Scientist: The target is an OmpA-like transmembrane domain-containing protein from an unclassified Aquabacterium, and proteins of this family typically form β-barrels in the bacterial outer membrane. The binder is a nanobody of 126 residues. Both chains are numbered sequentially, so the nanobody numbers don't follow an antibody scheme.
Target sequence: MFKKMMLAAVMATAASGAMAQLYMGAGLGYAKIADACNGSVGSCEDSSLGLKLYGGFHLNASVSAELGYLDFGQATNDAGPLHAELDASAVVINAAFRAPVGRDLTGVARIGLASVTMDEKYNFAPNSSKSTSQLYLGLGLEYALQKNLKATFSYDLTHGEDASGDSGNLHLFSAGLQYAF
Starting nanobody: QVQLVESGGGLVQAGDSLRLSCAASGRTYNLKFSGWFRQALGKEREFVAVIYWSDGTTYYTDSVKGRFTISRDNAKNTVYLQMNSLKPEDTAVYYCARYNMFTRDSDGGEGRFAYWGQGTQVTVSS

Backbone model:
């Protein structure tokens, strides 16, 4: 009885504090799978639309913990009837460090770990998929629009390894919004 | 650093068979695919057949399905094209290639999509 009441009180208090310290954000932008198209024999494209979704919890005025999803889009190559796609995405856990860099403008540095998934898709061979643990780095700017709303610009960097053992950097440049609860 | 040498071309009659070979030398372990392409006089190079080195999966252009067979010999680092029931329309220079659809090599982007042989002439008389 008492332990259940204490746990409920702790969870209610944490939930209330968590809401005051919670924020979420989303962005859209330009994604690039580096070195995917060097020396192409076909029509190869290594950039596409990318997506960033994340939630964060303020630990103090300068430091947050974040959980996010990054869609680095795809690279494509068409060589006659042969079609290939290389897709990249990541689930990220990171710390975010914030410092003022101007009026209404905050700089953000991010560091953490990503579970990066690389999918290879072919119309002429079996598909493959591989997930690896990788370092994640990010830089961003946050501009205050309203009390609970910021415009964001972000650069997110990680690394991906495909099932064939090839690897390279993943880049996402995005703009979006962040909402504090 | 990869060199490919085709052999086995020649002049044959319609309905005959030929076997092309493509021997590779050099560092090929990161190249997933071997294939054959052909270029008829006055036309662009076109895909013929591909084999995935990992599991032997094959794919053919429609005009050669059921007549051509691509195969590999891992020990000799060699790919073959068995061409049966040849037609005058099959007349072309045949090129082998060893390639990836994407280069993800981290050695400064010096990886290559493809290495090509110099070609072997196949002529099918009617």
């Amino acid at each position: 009885m008492f332990k259940k009441m204490m746990l409920a009180a702790v969870m209610a208090t944490a939930a209330s504090g968590a809401m005051a310290q919670l924020y979420m954000g989303a962005g859209l932008g330009y994604a690039k799978i580096a070195d995917a198209c060097n020396g192409s024999v076909g029509s190869c494209e290594d950039s596409s639309l990318g997506l960033k979704l994340y939630g964060g919890f303020h630990l103090n005025a300068s430091v947050s913990a974040e959980l996010g999803y990054l869609d680095f889009g795809q690279a494509t190559n068409d060589a006659g009837p042969l079609h290939a796609e290389l897709d990249a995405s990541a689930v990220v856990i990171n710390a975010a460090f914030r410092a003022p860099v101007g009026r209404d403008l905050t700089g953000v540095a991010r560091i953490g770990l990503a579970s990066v998934t690389m999918d290879e898709k072919y119309n002429f061979a079996p598909n493959s998929s591989k997930s690896t643990s990788q370092l994640y780095l990010g830089l961003g700017l946050e501009y205050a629009l309203q009390k609970n709303l910021k415009a964001t610009f972000s650069y997110d960097l990680t690394h991906g390894e495909d099932a064939s053992g090839d690897s390279g950097n993943l880049h996402l440049f995005s703009a979006g919004l962040q909402y504090a609860f | 650093q990869v060199q490919l040498v085709e052999s086995g071309g020649g002049l044959v009659q319609a309905g005959d068979s030929l076997r092309l070979s493509c021997a590779a030398s050099g560092r090929t372990y990161n190249l997933k695919f071997s294939g054959w392409f052909r270029q008829a006089l006055g036309k662009e190079r076109e895909f013929v057949a591909v084999i995935y080195w990992s599991d032997g999966t094959t794919y053919y252009t429609d005009s050669v399905k059921g007549r051509f067979t691509i195969s590999r010999d891992n020990a000799k680092n060699t790919v073959y094209l068995q061409m049966n029931s040849l037609k005058p329309e099959d007349t072309a220079v045949y090129y082998c290639a060893r390639y990836n659809m994407f280069t993800r090599d981290s050695d400064g982007g010096e990886g290559r999509f493809a290495y090509w042989g110099q070609g072997t002439q196949v002529t099918v008389s009617s």
What does the site look like?

Colleague: It combines strand residues with neighbouring loops. The target offers a greasy, partly aromatic area (Leu82, Tyr122, Phe124, Ala125, Pro126), a strand patch from Cys44 through Ala75–Asn77 to Ala84–Leu86, a polar loop at Asp35–Val41, and acidic residues including Glu120, Asp162 and Asp166. All of this is computed: a structure prediction model supplies the poses, and its interface score, not an assay, decides whether a change counts as better or worse.

Scientist: How does the starting nanobody sit there?

Colleague: In the model, its Phe33, Tyr52 and Tyr59 cover the greasy area, and Lys32 forms a salt bridge with target Glu120. In CDR3, Phe102 fills the strand patch, Arg104 lies near Ala36 and Ser167, and Phe113 rests on the Asn38 loop. This is the first parent.

Scientist: Step one changes a single CDR3 residue, Phe102Glu. What happens?

Colleague: It is predicted to impair binding severely, so the parent stays. Phe102 packs against target Ala36, Cys44, Ala75, Thr76, Asn77, Ala84, Glu85 and Leu86. The model gives no reliable placement for Glu102. A likely reason is that a negative charge replaces a greasy ring, with target Glu85 close by.

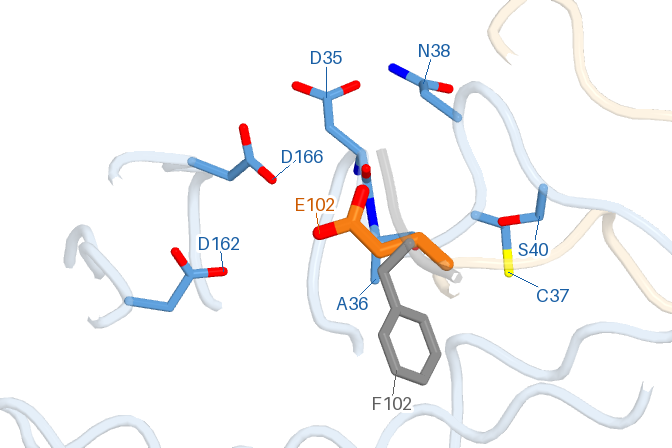
Close-up of Phe102Glu, with the old side chain gray, the new one orange and target residues in blue, including Asp35, Ala36, Asn38 and Asp162. Only one of the repeated predictions is pictured each time, with dashes for its possible hydrogen bonds; the text counts only contacts that most of the models share.

Scientist: The next step makes three substitutions in CDR1 and CDR2: Phe33Met, Tyr52Asn and Tyr59Asn.

Colleague: Together they are predicted to impair binding by a wide margin, and the parent is kept. Phe33 had packed on target Tyr122, Phe124 and Ala125, Tyr52 on Pro126, and Tyr59 on Leu82 and Phe124. The new arrangement can't be trusted in detail. Three aromatic rings disappear at once, which probably weakens the greasy contact, but the step can't say which loss matters most.

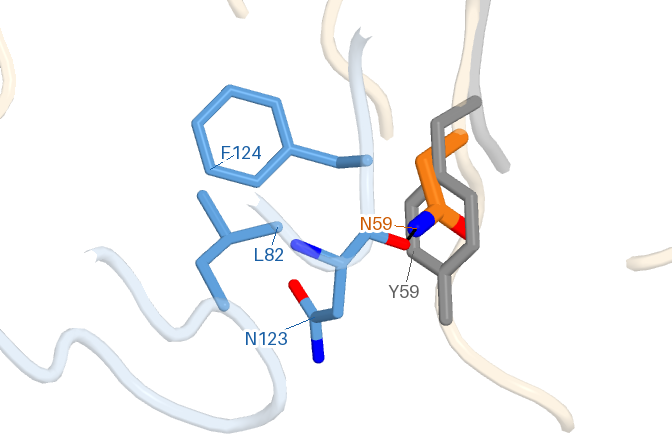
Close-up of Tyr59Asn beside target Leu82, Asn123 and Phe124.

Scientist: Back to position 102, with Phe102Ser alone. Serine is small and uncharged.

Colleague: This is also predicted to impair binding, so the parent doesn't change. The new pose is again uncertain. Since serine carries no charge, repulsion can't be the whole story at this position. The inference is that its short polar side chain can't fill the space the ring occupied between Cys44 and Leu86.

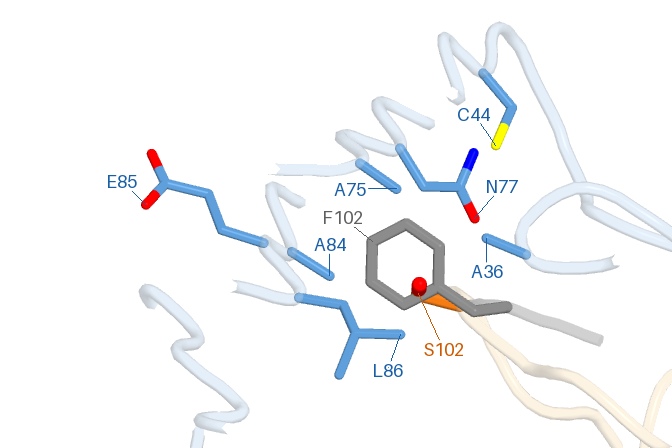
Close-up of Phe102Ser and the target patch including Cys44, Ala75, Asn77, Ala84 and Leu86.

Scientist: Now four substitutions: Phe33Arg in CDR1, with Asp105Glu, Gly109Asp and Phe113Trp in CDR3.

Colleague: The set is predicted to impair binding strongly, and the parent stands. Before the change, Phe33 covered target Tyr122, Phe124 and Ala125, while Phe113 packed on Cys37, Asn38, Gly39 and Ser40. Asp105 had only slight contact with Asp35 and Ser167, and Gly109 had none that lasted. No new contact is dependable. Placing arginine's charge in the greasy area is a plausible cost, though the four effects can't be separated.

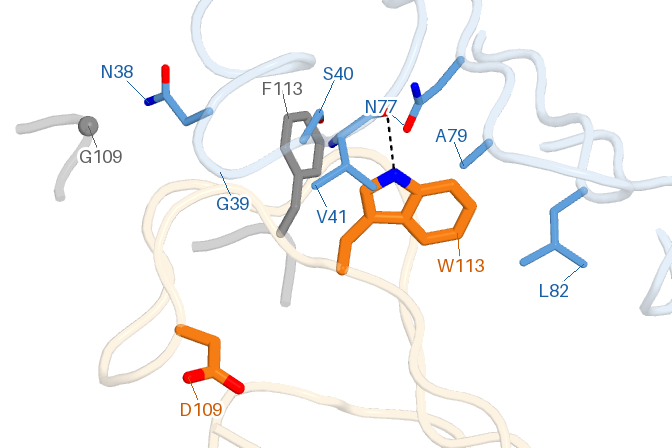
Close-up of Phe113Trp and Gly109Asp near target Asn38, Gly39, Ser40 and Val41.

Scientist: The following step combines Lys32Trp, Tyr52Glu and Phe113Val.

Colleague: It is predicted to impair binding, so we keep the parent. Lys32 had its salt bridge with target Glu120 and also packed on Ser164. Tyr52 rested on Pro126, and Phe113 on the Cys37–Ser40 loop. The replacements have no trustworthy pose. Tryptophan can't form that salt bridge, which may contribute, but the other two changes could matter as much.

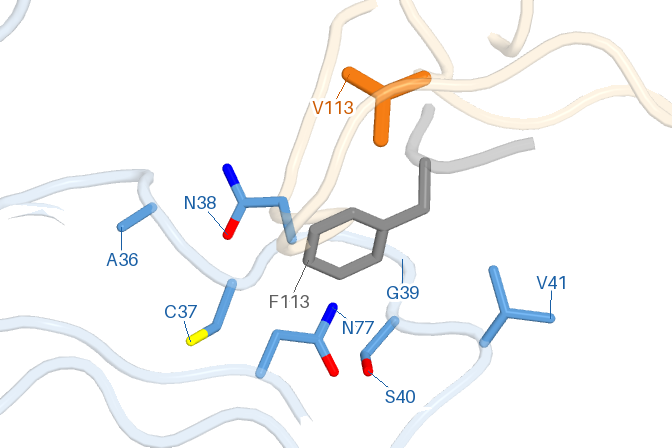
Close-up of Phe113Val, with the variant laid onto the earlier design's pose, near target Ala36 to Val41 and Asn77.

Scientist: Next is Asp55His, a single substitution in CDR2.

Colleague: It is predicted to improve binding by a large margin, and it becomes part of the parent. Yet both Asp55 and His55 pack on target Pro126. The negative charge goes and an aromatic ring arrives, but the listed contacts don't explain so large a gain.

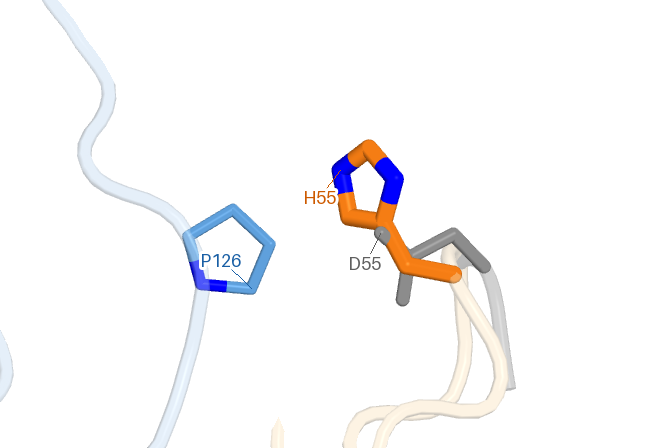
Close-up of Asp55His at target Pro126.

Scientist: With His55 in place, what do Tyr99Phe and Arg104Leu do in CDR3?

Colleague: The pair is predicted to improve binding, and both are carried forward. Residue 99 packs on target Val41 before and after. Arg104 used its side chain to hydrogen-bond the backbone of Gly160 and Gly168. Leu104 gives those up, keeps its packing on Ala36, Asp166 and Ser167, and adds Asp162. Perhaps a greasy side chain of moderate size suits this spot better, but the pair was never split.

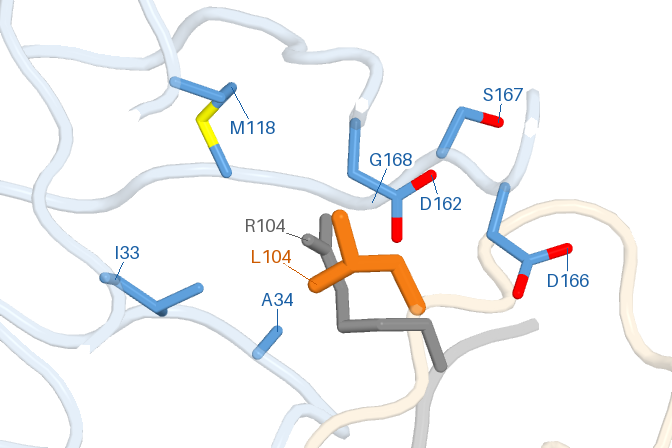
Close-up of Arg104Leu near target Ile33, Met118, Asp162, Asp166 and Ser167.

Scientist: Then Tyr59Arg goes in with Leu104Trp, which puts a much larger ring at 104.

Colleague: The two are predicted to impair binding, so Tyr59 and Leu104 remain. Trp104 actually touches more of the target, adding Ile33, Leu86, Met118, Gly160 and Gly168. Arg59 still packs on Leu82 and Phe124 but loses Pro81, and Thr57 loses Pro126. More contact doesn't mean a better prediction here. One possible cost is arginine's charge against the greasy area.

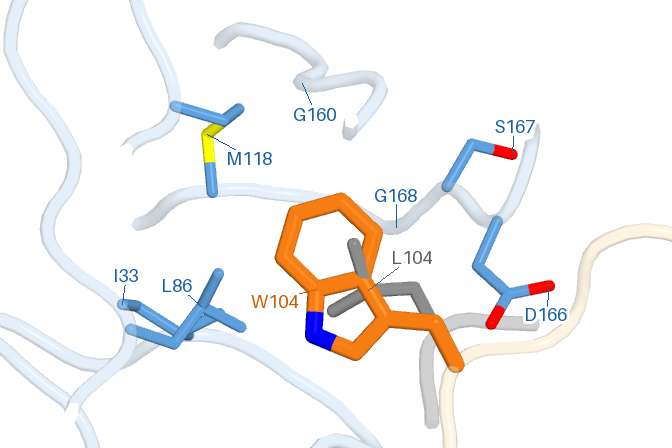
Close-up of Leu104Trp with target Ile33, Leu86, Met118, Gly160 and Asp166.

Scientist: Here is an all-aromatic step: Met101Phe, Phe102Tyr and Phe113Tyr.

Colleague: It is predicted to impair binding, and the parent is unchanged. Phe101 keeps Met101's backbone hydrogen bond to target Asn77 and gains packing on Val41. Tyr113, like Phe113 here, makes only light contact. The clearest change is at 102, where tyrosine hydrogen-bonds Glu120 but leaves Cys44, Ala75, Thr76 and Asn77. Its polar hydroxyl may fit that patch poorly, though the substitutions came together.

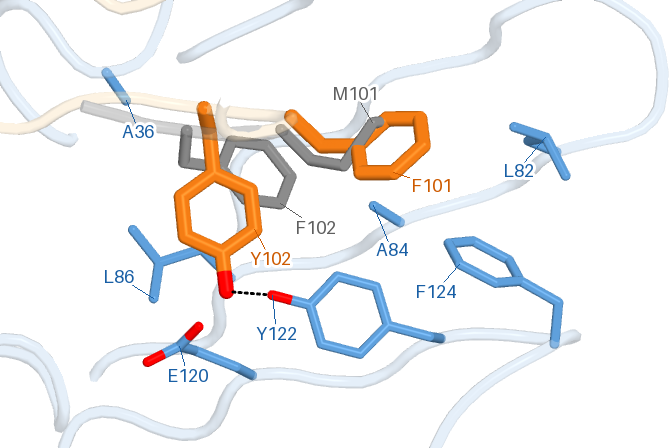
Close-up of Met101Phe and Phe102Tyr near target Ala84, Leu86, Glu120, Tyr122 and Phe124.

Scientist: What about Asp105Ser, Arg112Lys and Ala114Pro, all in CDR3?

Colleague: This trio is predicted to improve binding and joins the parent. Ser105 keeps the backbone pairing with target Ser167. Arg112 had no lasting contact, whereas Lys112 forms a salt bridge with Asp166. Pro114 packs on Gly39, Ser40 and Val41, where Ala114 had only grazed the loop. The new opposite-charge pair is a reasonable explanation, but credit belongs to the set.

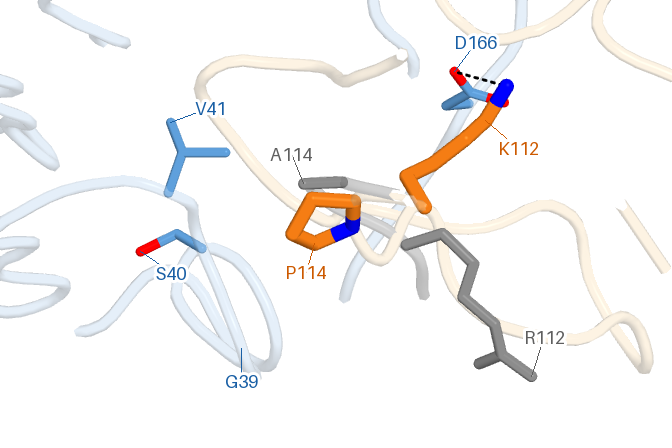
Close-up of Ala114Pro and Arg112Lys with target Gly39, Ser40, Val41 and Asp166.

Scientist: Four changes follow: Val50Ile and Tyr52Ala in CDR2, Thr103Trp and Leu104Gly in CDR3.

Colleague: Binding is predicted to be strongly impaired, and none of them is kept. Ile50 holds Phe124 and adds Leu82, but Ala52 loses target Ala125 and Pro126. Thr103's side chain had hydrogen-bonded the backbone of Asp35, Ala36 and Asn38. Trp103 spreads over many residues, yet its side chain keeps just one such bond, to Ala34. Gly104 has no side chain to pack, and the backbone pairing of Ser105 with Ser167 is lost. Trading small, well-bonded threonine for a bulky ring may disturb this stretch.

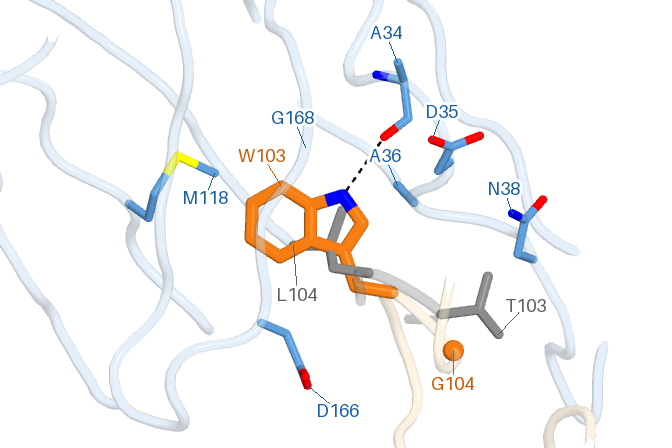
Close-up of Thr103Trp and Leu104Gly near target Ala34, Asp35, Ala36, Asn38 and Met118.

Scientist: The next step returns position 55 to aspartate, His55Asp, and adds Gly108Ser, Gly111Leu and Phe113Tyr.

Colleague: The combination is predicted to improve binding, and all four enter the parent. Asp55 only grazes Pro126, so contact weakens there. Ser108 finds no lasting partner, and Tyr113 packs on target Asn38 as Phe113 did. Leu111 is the visible gain: it packs on Asp35 and Asn38, where glycine had nothing to offer. That added side chain may help, although the step doesn't isolate it.

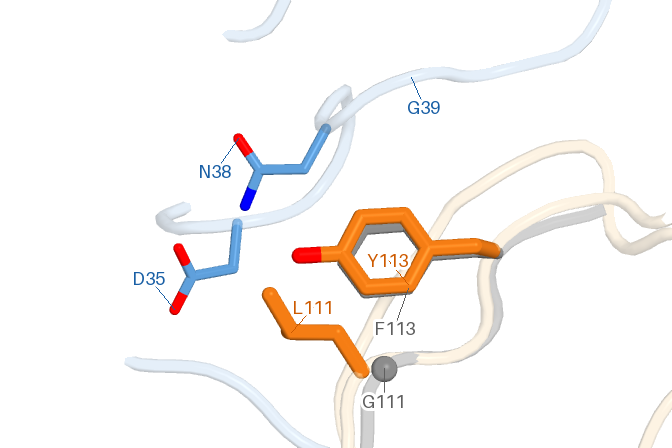
Close-up of Gly111Leu and Phe113Tyr beside target Asp35, Asn38 and Gly39.

Scientist: Now four CDR3 positions go back to their starting residues: Leu104Arg, Ser105Asp, Leu111Gly and Pro114Ala.

Colleague: That is predicted to impair binding, so the parent keeps its newer residues. Arg104 does gain a salt bridge with target Asp162. Against that, Asp105 loses both hydrogen bonds with Ser167, Gly111 loses Asp35 and Asn38, and Ala114 swaps packing for a backbone pairing with Gly39. The lost bonds and packing may outweigh one new charge pair.

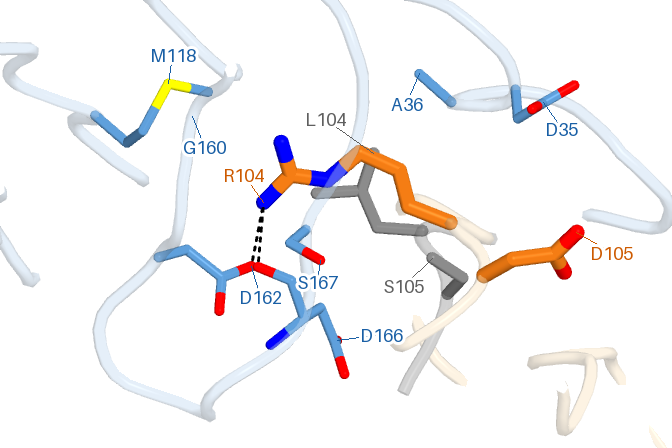
Close-up of Leu104Arg and Ser105Asp near target Ala36, Asp162, Asp166 and Ser167.

Scientist: Position 102 again, this time with a greasy residue: Phe102Leu, alone.

Colleague: It is predicted to impair binding severely, and Phe102 stays. Leu102 keeps most of the patch and loses only target Cys44. Nearby, Met101 loses its backbone hydrogen bond to Asn77 and its packing on Tyr122. Leucine is greasy but lacks the flat aromatic ring, which may be what the patch favors. The contacts alone don't account for the full size of the drop.

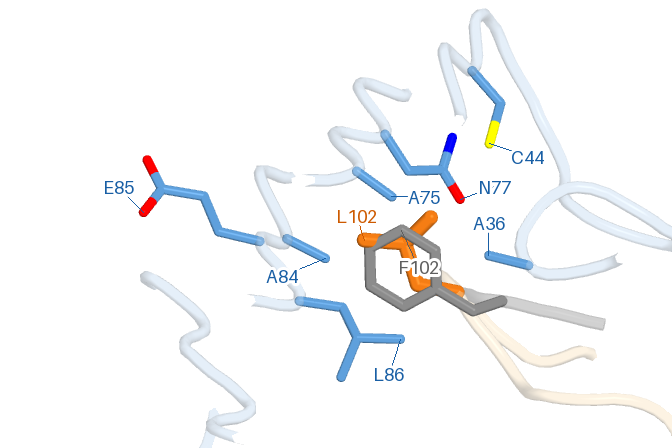
Close-up of Phe102Leu with target Ala36, Cys44, Ala75, Asn77 and Leu86.

Scientist: What if Asp55Glu, Tyr59Ser, Phe99Tyr and Thr103Ser go in together?

Colleague: They are predicted to impair binding by a wide margin, so the parent holds. Glu55 packs on Pro126 more firmly than Asp55 did. Tyr99 still packs on target Val41, and Ser103 retains all of Thr103's listed contacts. Ser59, however, loses Pro81 and only skims Leu82 and Phe124. Losing that large ring is the likeliest cost visible, but the others aren't cleared.

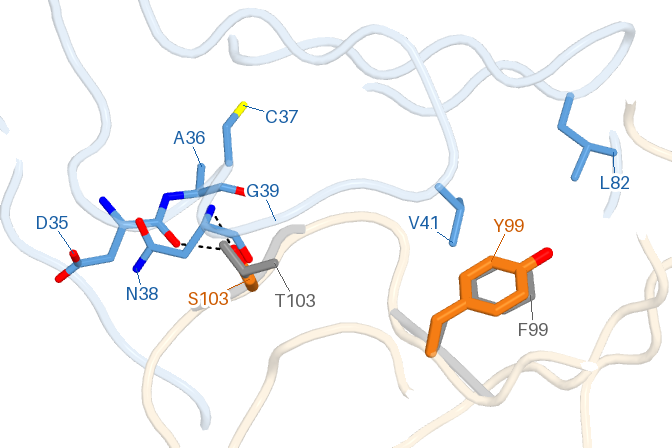
Close-up of Thr103Ser and Phe99Tyr near target Asp35, Ala36, Asn38 and Val41.

Scientist: And Tyr52Leu with Phe102Asn?

Colleague: The pair is predicted to impair binding, and the parent is retained. Asn102's side chain hydrogen-bonds the backbone of target Thr76 and Asn77, but it loses Ala36, Cys44, Glu85 and Leu86. Leu52 makes only light contact with Ala125 and Pro126. Lys32 gains a salt bridge with Asp166, so there are real additions. Polar bonds may not repay the lost greasy packing.

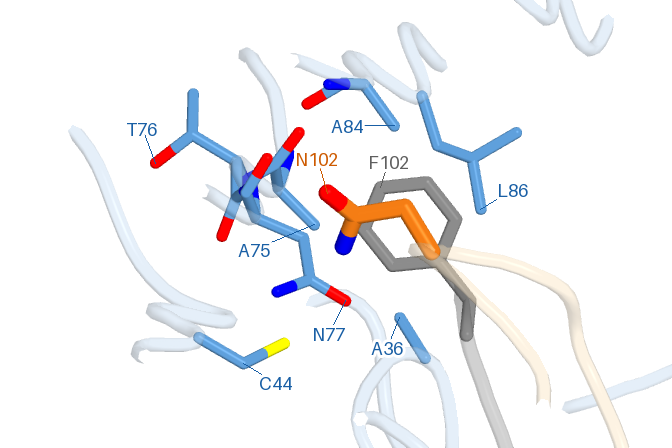
Close-up of Phe102Asn among target Ala36, Cys44, Ala75, Thr76, Asn77 and Leu86.

Scientist: So which design finishes as the overall best?

Colleague: The parent that took in His55Asp, Gly108Ser, Gly111Leu and Phe113Tyr. It also carries Tyr99Phe, Arg104Leu, Asp105Ser, Arg112Lys and Ala114Pro, and it is predicted to bind far better than the starting nanobody.
Final nanobody: QVQLVESGGGLVQAGDSLRLSCAASGRTYNLKFSGWFRQALGKEREFVAVIYWSDGTTYYTDSVKGRFTISRDNAKNTVYLQMNSLKPEDTAVYYCARFNMFTLSSDSGELKYPYWGQGTQVTVSS

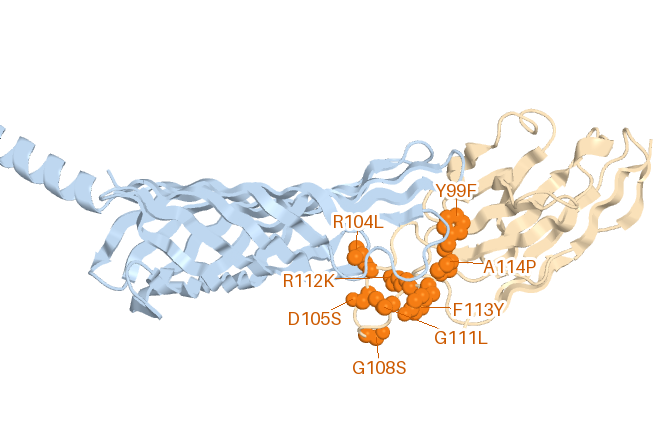
The whole final complex, with the target in pale blue, the binder in pale orange and the side chains that differ from the start as orange spheres.

Scientist: What does this target want from a binder?

Colleague: Above all, the predictions favor phenylalanine at 102, against the strand patch from Cys44 to Leu86. Glutamate, serine and leucine each fail there alone, and tyrosine and asparagine fail in company. Avoid charge, small polar residues and even a greasy residue without a ring.

Around target Leu82, Phe124 and Pro126, they favor keeping the aromatics Phe33, Tyr52 and Tyr59. Every set that replaced one was predicted to be worse, though none was tested alone.

In CDR3, leucine at 104 outlasts arginine, tryptophan and glycine, always in mixed sets, so a greasy side chain of moderate size is the cautious choice. Thr103 and Ser105 suit the hydrogen bonds to the Asp35–Asn38 backbone and Ser167. Leu111 and Pro114 add packing on the loop, while Lys32 and Lys112 offer positive charge to target Glu120, Asp162 and Asp166.

Scientist: And what remains unsettled?

Colleague: Position 55. Histidine helped greatly alone, yet aspartate returned within an improving set, so neither is clearly required. Position 113 is similar: tyrosine appears in one losing set and one winning set. Asp107 also sits near target Glu161, a like-charge pairing that no step tested. Finally, don't judge a substitution by contact count alone: Trp104 touched more of the target and its set was still predicted to be worse.